A nanobody against a biotin carboxyl carrier protein

A small protein surface built from strands and loops poses a problem of compromise. Where oily groups lie beside charged ones, a binder must shield the first from water without burying the second unpaired. The target here, the biotin carboxyl carrier protein of acetyl-CoA carboxylase from an Armatimonadota bacterium, offered such a mixed surface. Every structure and binding effect described below came from prediction, and none from measurement.

Target sequence: MSDTKKQIERLVRLLDEHGLTGLRVRDGDRIIEVRRDLAQAGAPAVGQSPAAESEPDGVPVPSPMVGVFYRQPSPDEPHYVEVGDRIERGQVIGLIEAMKVFNEVESPVAGIVTAVLAESGALVQEGDPIMLVRTTG

Starting nanobody: EVQLQESGGGLVQAGGSLRLSCAASGRTYGIPIMGWFRQAPGKEREFVAEIRLFTGDTYYADSVKGRFTISRDNAKNTVYLQMNSLKPEDTAVYYCAAFSALAGTYAYWGQGTQVTVSS

In silico complex, binder last:
Amino acid sequence: MSDTKKQIERLVRLLDEHGLTGLRVRDGDRIIEVRRDLAQAGAPAVGQSPAAESEPDGVPVPSPMVGVFYRQPSPDEPHYVEVGDRIERGQVIGLIEAMKVFNEVESPVAGIVTAVLAESGALVQEGDPIMLVRTTG
Amino acid sequence: EVQLQESGGGLVQAGGSLRLSCAASGRTYGIPIMGWFRQAPGKEREFVAEIRLFTGDTYYADSVKGRFTISRDNAKNTVYLQMNSLKPEDTAVYYCAAFSALAGTYAYWGQGTQVTVSS
Repeated sequence: MSDTKKQIERLVRLLDEHGLTGLRVRDGDRIIEVRRDLAQAGAPAVGQSPAAESEPDGVPVPSPMVGVFYRQPSPDEPHYVEVGDRIERGQVIGLIEAMKVFNEVESPVAGIVTAVLAESGALVQEGDPIMLVRTTG
Repeated sequence: EVQLQESGGGLVQAGGSLRLSCAASGRTYGIPIMGWFRQAPGKEREFVAEIRLFTGDTYYADSVKGRFTISRDNAKNTVYLQMNSLKPEDTAVYYCAAFSALAGTYAYWGQGTQVTVSS
């Protein structure tokens, strides 16, 4: 067992620490190269910039109250809306249940549903975004 | 409309166990919760247990907590009540019920099944 294992571990750590996709190091008459560009990821937290502050795609529809969100009235039924659907202001898009009081959630805007952020059965807080709606159009 | 049919009732000795079943058939539209109630002779019907069909979350009356377990078999549209450590005071007609989200209450009821616990 040589120190080569330790060197490799250190190189991997440097790759991770600096967000690099590869390193090449000469150790005497040999060269050690470590790459990671084939996996996807790397991009990761470090390289991914970030920043990438992804722009939210659409206007958030907030939960009007704390409770359990449901995308449909019962498990055997279709969802009120799906991503890609056009919806109207006032259209029922889900239910919020608190202590067995089931309240319809209506969209405050018209547009295209671009994301559904809460799943059926999830606890949501007042103001939590349930879905995104693109109102331009 | 949903139809509920209970089964599994009977006579059992104190300390014993019994499992009730409630088969739901027909349209289960707008039913997010199912539950069990019971009514002893000369008494008002009382809540026993309920299960939320989306999450599996359960709730129990204090008198049965730790002894009874409500569960659901999604594939069979069936709800169960496992009753352990039965006591004579558990003697009652047990009703399956379905909560209608539209009505805001338990709107559908089975015919009931008798459970008798002998001392």

Residues are numbered sequentially along each chain, not by an antibody scheme. Each candidate was made from the best design so far, called the template, and compared with it. The first template was the starting nanobody, which could not be placed reliably on the target.

1. The first candidate combined I31L in the binder's CDR1 loop with F99L and A101V in CDR3. None of the old residues had a known partner. The modelled interaction got weaker, and the swaps were dropped. The candidate had no dependable placement either, so contacts could not explain the loss.

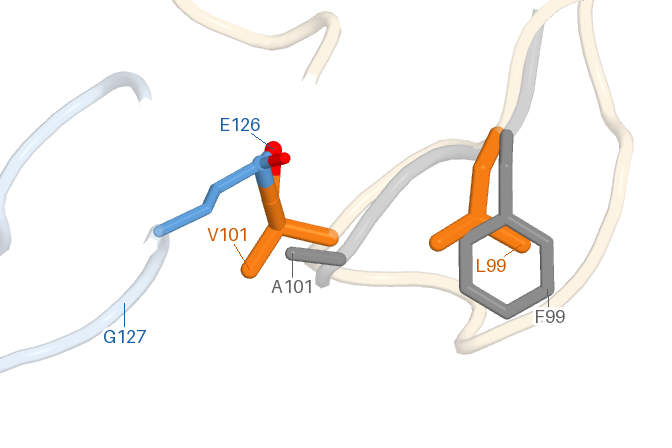
A101V and F99L near target E126 and G127, with the old binder laid onto the new pose, old side chains gray, new ones orange and target residues blue. Here and below, any dashes link polar atoms that lie close in one sampled model; a bond that most other predictions lack is treated as absent in the text.

2. G30K in CDR1, F54D in CDR2 and A101L in CDR3 replaced residues with no established contacts. This candidate was predicted to bind more weakly and was set aside. It had gained two charges and a longer oily side chain, but its position stayed uncertain and no single swap could be blamed.

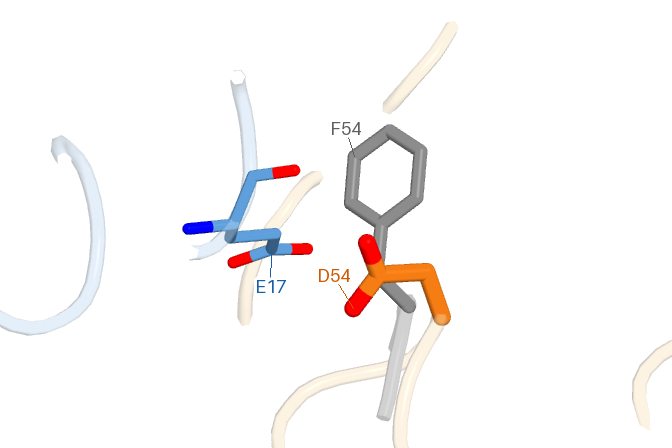
F54D near target E17, with the old binder laid onto the new pose.

3. Y29T, R52K and F99W changed one residue in each CDR, again where the template's contacts were unknown. A weaker modelled interaction followed, and the template stood. With no trustworthy complex, the effects of removing one ring, enlarging another and reshaping a positive charge could not be separated.

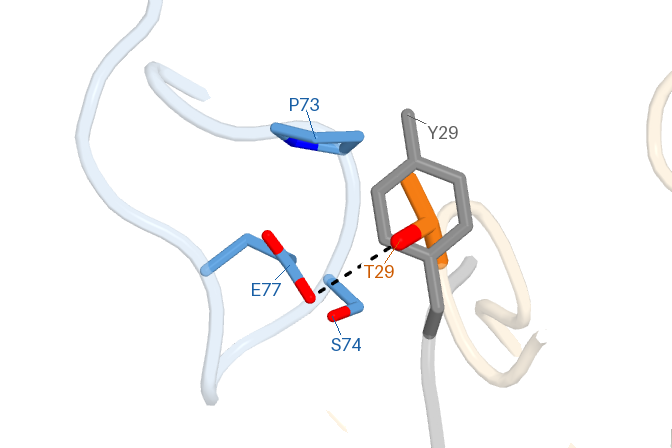
Y29T with target P73, S74 and E77.

4. F99S, made alone, exchanged a CDR3 phenylalanine of unknown role for a small polar residue. Predicted binding weakened, so F99 stayed. The ring may have supplied useful nonpolar surface or supported its loop, though no reliable placement was available to test either idea.

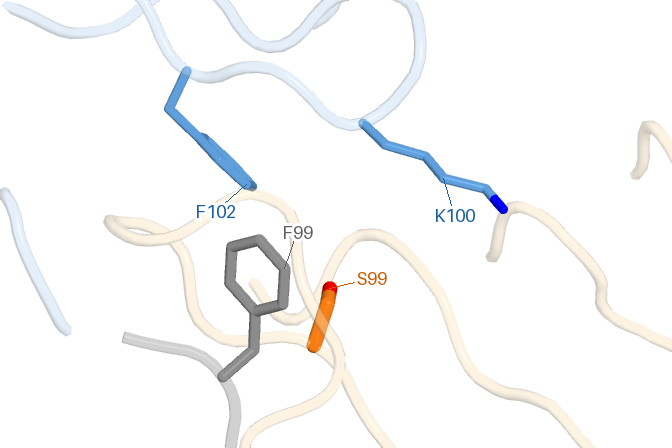
F99S with target K100 and F102.

5. F54S made the same exchange in CDR2, at another phenylalanine without a defined partner. The candidate was predicted to bind more weakly and was discarded. Its placement remained unresolved, leaving only a hint that this position preferred a nonpolar side chain.

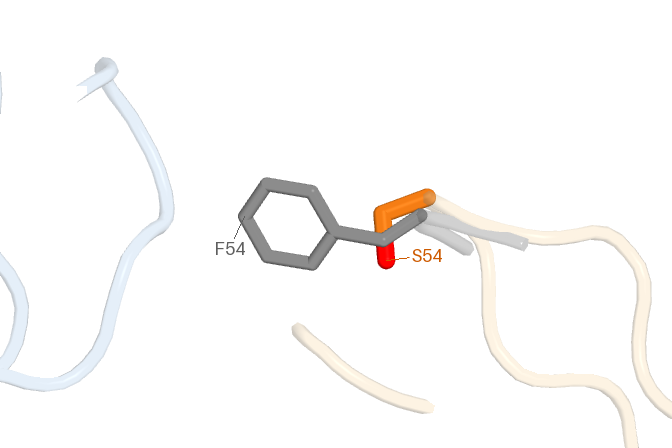
F54S, with the old binder laid onto the new pose and no target residue close enough to be drawn.

6. P32R in CDR1 came with L53V and F54G in CDR2, all at positions whose contacts were undetermined. The modelled interaction got weaker, and none was kept. The swaps added a charge and removed nonpolar bulk, but no credible complex emerged to show which mattered.

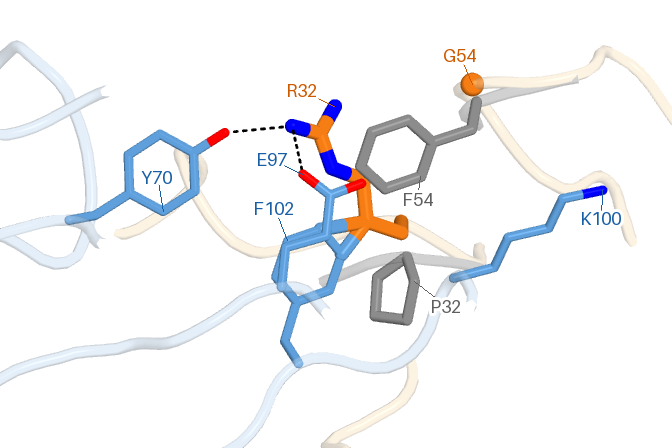
F54G and P32R with target Y70, E97, K100 and F102, the old binder laid onto the new pose.

7. G30N gave a side chain to a CDR1 glycine with no assigned contact. Binding was predicted to be weaker, and the glycine was retained. Glycine permits backbone shapes that most residues resist, which may have mattered, but the placement was still too uncertain to say.

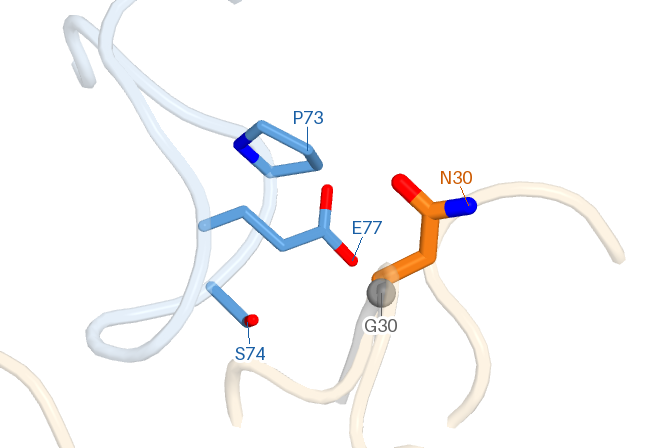
G30N with target P73, S74 and E77.

8. L102F put an aromatic ring in place of a CDR3 leucine that had no known partner. The modelled interaction got much stronger, and this candidate became the template. The nanobody now had a well-defined position, with its new F102 resting against target P73. Aromatic faces pair well with proline rings, and this contact probably helped to anchor the binder.

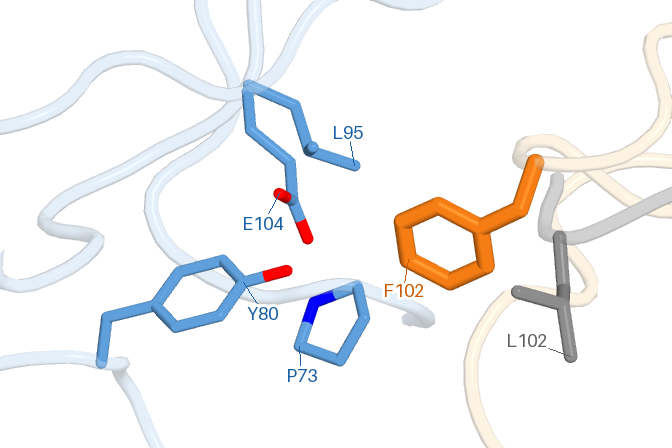
L102F with target P73, Y80, L95 and E104.

9. T28N and I33K in CDR1 were combined with A101W in CDR3. Binder T28 had hydrogen-bonded to target D76 and, through a backbone link, to target S74. Binder I33 had lain against target K100, and binder A101 against target F102. The candidate was predicted to bind far more weakly and was dropped. The defined placement vanished. A lysine beside the target's lysine could have been repelled, and tryptophan may have overfilled the alanine's space, but neither was tested alone.

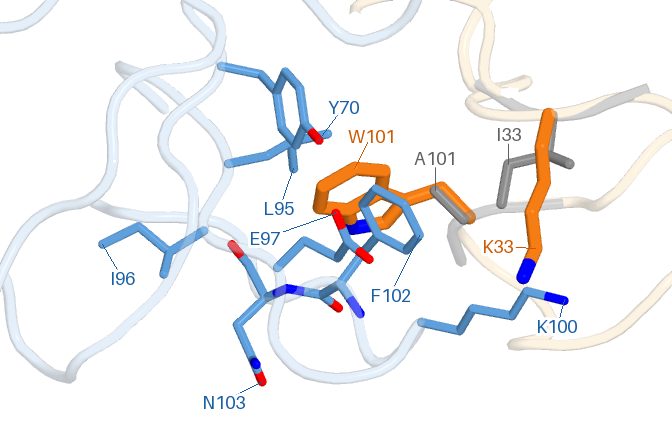
A101W and I33K near target Y70, L95, E97, K100 and F102, with the variant laid onto the earlier design's pose.

10. P32M replaced a CDR1 proline that had touched target F102. Much tighter binding was predicted, and the swap joined L102F in the template. The methionine kept that contact and also reached target Y70 and P73. Binder G30 gained a backbone-to-backbone hydrogen bond with target P73, and binder framework residue N77 gained a hydrogen bond to target D76, while binder F54 lost touch with P73. The flexible, nonpolar chain probably filled the space among the target's rings, and removing proline may also have let the loop settle closer.

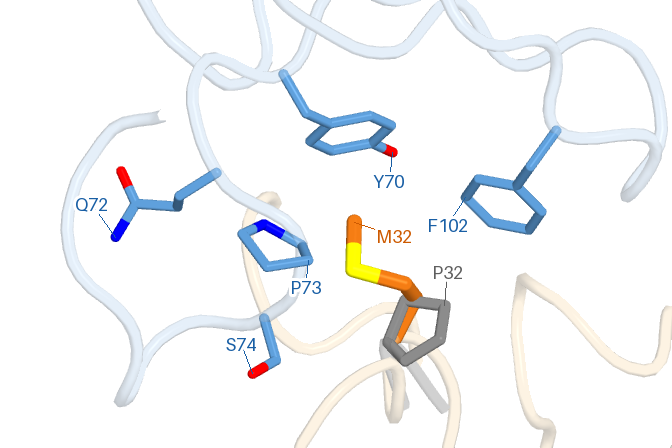
P32M with target Y70, Q72, P73, S74 and F102.

11. Y29M altered a CDR1 tyrosine that had rested on target P73 and E77. The modelled interaction got weaker, so the tyrosine remained. Methionine reached the same residues, although binder N77 lost its bond to target D76. A flat, rigid ring may have covered the proline better than a flexible chain could.

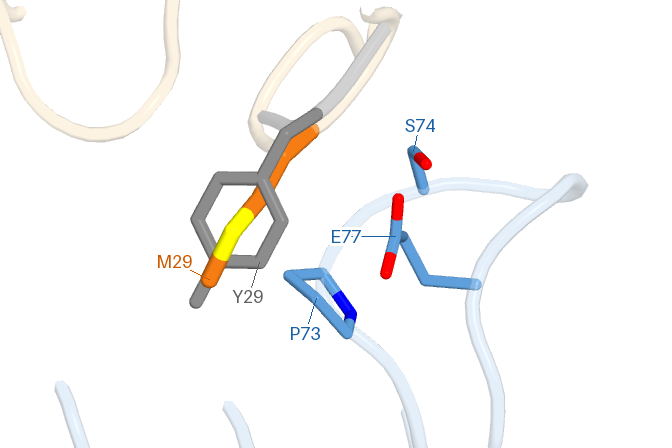
Y29M with target P73, S74 and E77.

12. T28H replaced the CDR1 threonine that had hydrogen-bonded to target S74 and D76. Predicted binding was essentially unchanged, and the template was kept. Histidine preserved both links. Binder R27 gained a salt bridge with target E77, while binder N77 lost its bond to D76. These changes may have offset each other, and position 28 seemed able to use either hydrogen-bonding side chain.

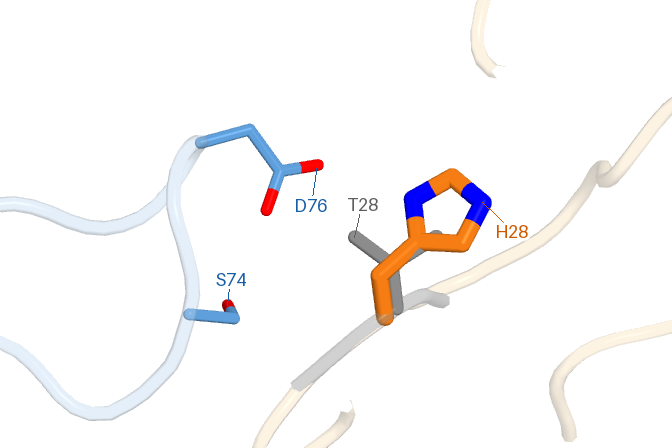
T28H with target S74 and D76.

13. G30D and M32F in CDR1 were paired with F99W in CDR3. Binder G30 had made the backbone bond to target P73, M32 had touched target Y70, P73 and F102, and F99 had lain against target K100 and F102. The modelled interaction got far weaker, and all three swaps were abandoned. The binder could no longer be placed reliably. Larger rings may have crowded target F102, or aspartate may have disturbed the glycine's backbone shape, but the causes could not be separated.

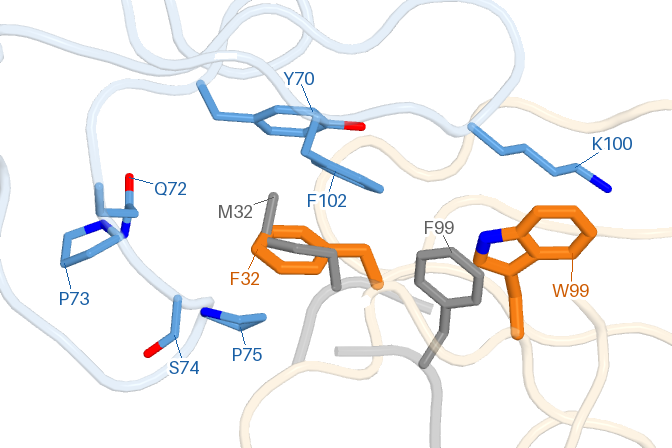
M32F and F99W with target Y70, Q72, P73, S74, P75, K100 and F102.

14. F54I in CDR2 came with S100H and T105G in CDR3. Binder F54 had touched target Y70, Q72, S74, P75 and S120, whereas binder S100 and T105 had made no lasting contact. The candidate was predicted to bind more tightly, and all three swaps entered the template. Isoleucine kept the phenylalanine's partners except S120, and neighboring binder T55 now reached target Y70. The new histidine and glycine still had no persistent partners. A compact nonpolar residue may have seated CDR2 better, but indirect effects in CDR3 could also have contributed.

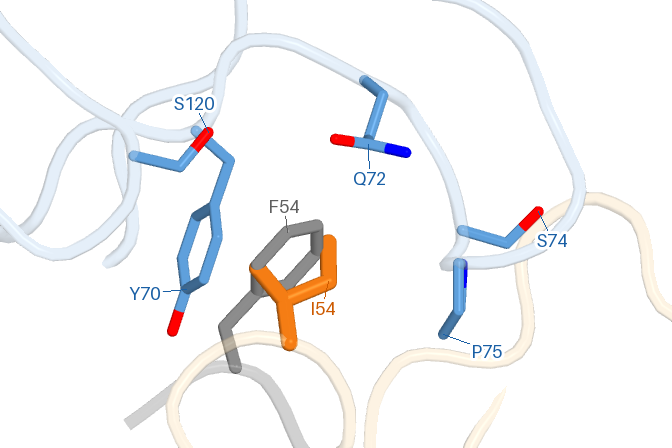
F54I with target Y70, Q72, S74, P75 and S120.

15. R52Q neutralized a CDR2 arginine that had formed a salt bridge with target E97. Predicted binding became much weaker, and the arginine stayed. Glutamine instead lay against target Y70 and hydrogen-bonded to it, while binder I33 lost contact with target F102. The new neutral bond apparently could not make up for the lost charge pair and the looser packing.

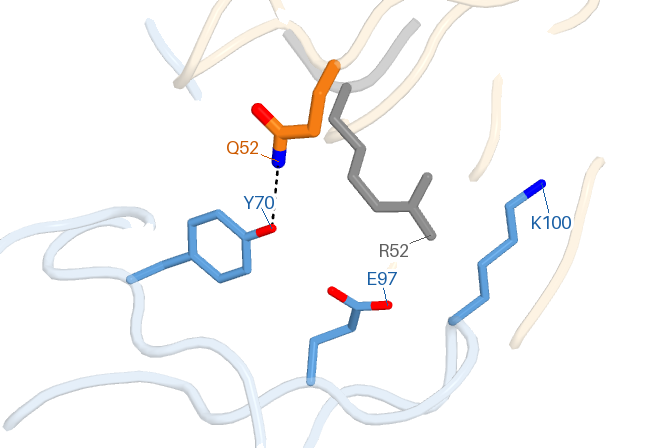
R52Q with target Y70, E97 and K100.

16. L53F enlarged a CDR2 leucine that had rested against target P75. The candidate was predicted to bind far more weakly and was not adopted. The ring still touched P75, but binder framework residue N74 no longer did. Binder M32 shifted from target P73 to S74, and binder I54 lost S74. The extra bulk probably displaced its neighbors, so an aromatic ring beside a proline was no benefit when it disturbed the surrounding fit.

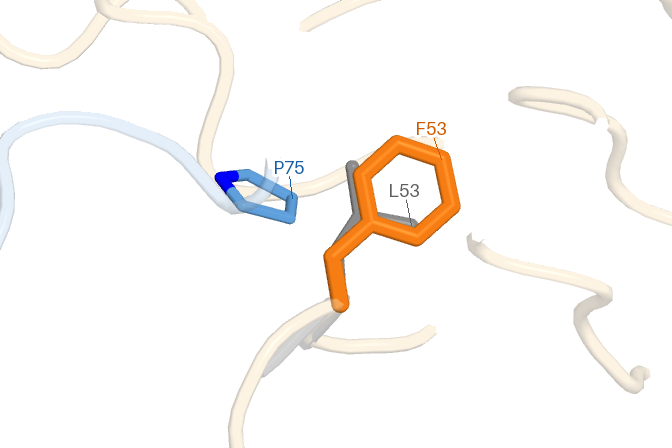
L53F with target P75, the old binder laid onto the new pose.

The best design was candidate 14, carrying P32M, F54I, S100H, L102F and T105G. It had a confidently modelled interface and was predicted to bind far more tightly than the starting nanobody.

Final nanobody: EVQLQESGGGLVQAGGSLRLSCAASGRTYGIMIMGWFRQAPGKEREFVAEIRLITGDTYYADSVKGRFTISRDNAKNTVYLQMNSLKPEDTAVYYCAAFHAFAGGYAYWGQGTQVTVSS

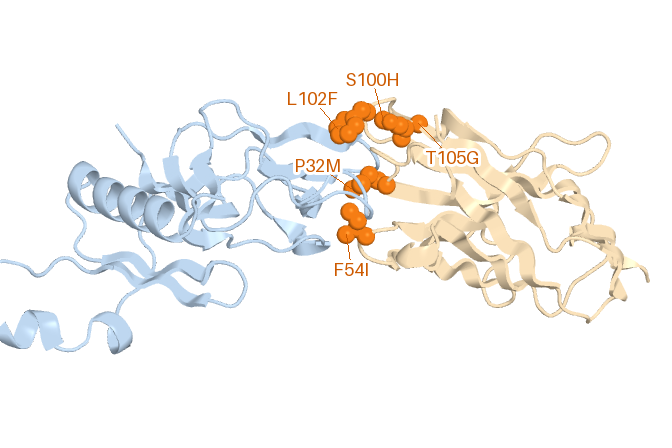
The final complex, with the target pale blue, the binder pale orange and the side chains that differ from the start as orange spheres.

The predictions favored close nonpolar cover for the target's proline and aromatic rings. The clearest gains came from an aromatic residue at binder 102, which finally touched target P73, L95 and E104, and a flexible methionine at binder 32, among target Y70, P73 and F102. Tyrosine was preferred at binder 29, beside P73, and leucine at 53, against P75. Isoleucine suited 54, although it was never tested alone. Binder I33, F99 and A101 completed the cover of target F102.

Around this core, the models favored matched polar partners: a positive arginine at binder 52 for target E97, and a hydrogen-bonding residue at 28 for target D76. Binder G30 supplied a backbone bond to P73, and binder E50, never varied, paired with target K100. The swaps to avoid, by these predictions, were neutralizing R52, enlarging L53 to a ring, removing the ring of Y29 and, on evidence from the poorly placed starting design, putting serine at 54 or 99 or asparagine at 30. Combinations that brought bulk and new charge into the core were also strongly disfavored.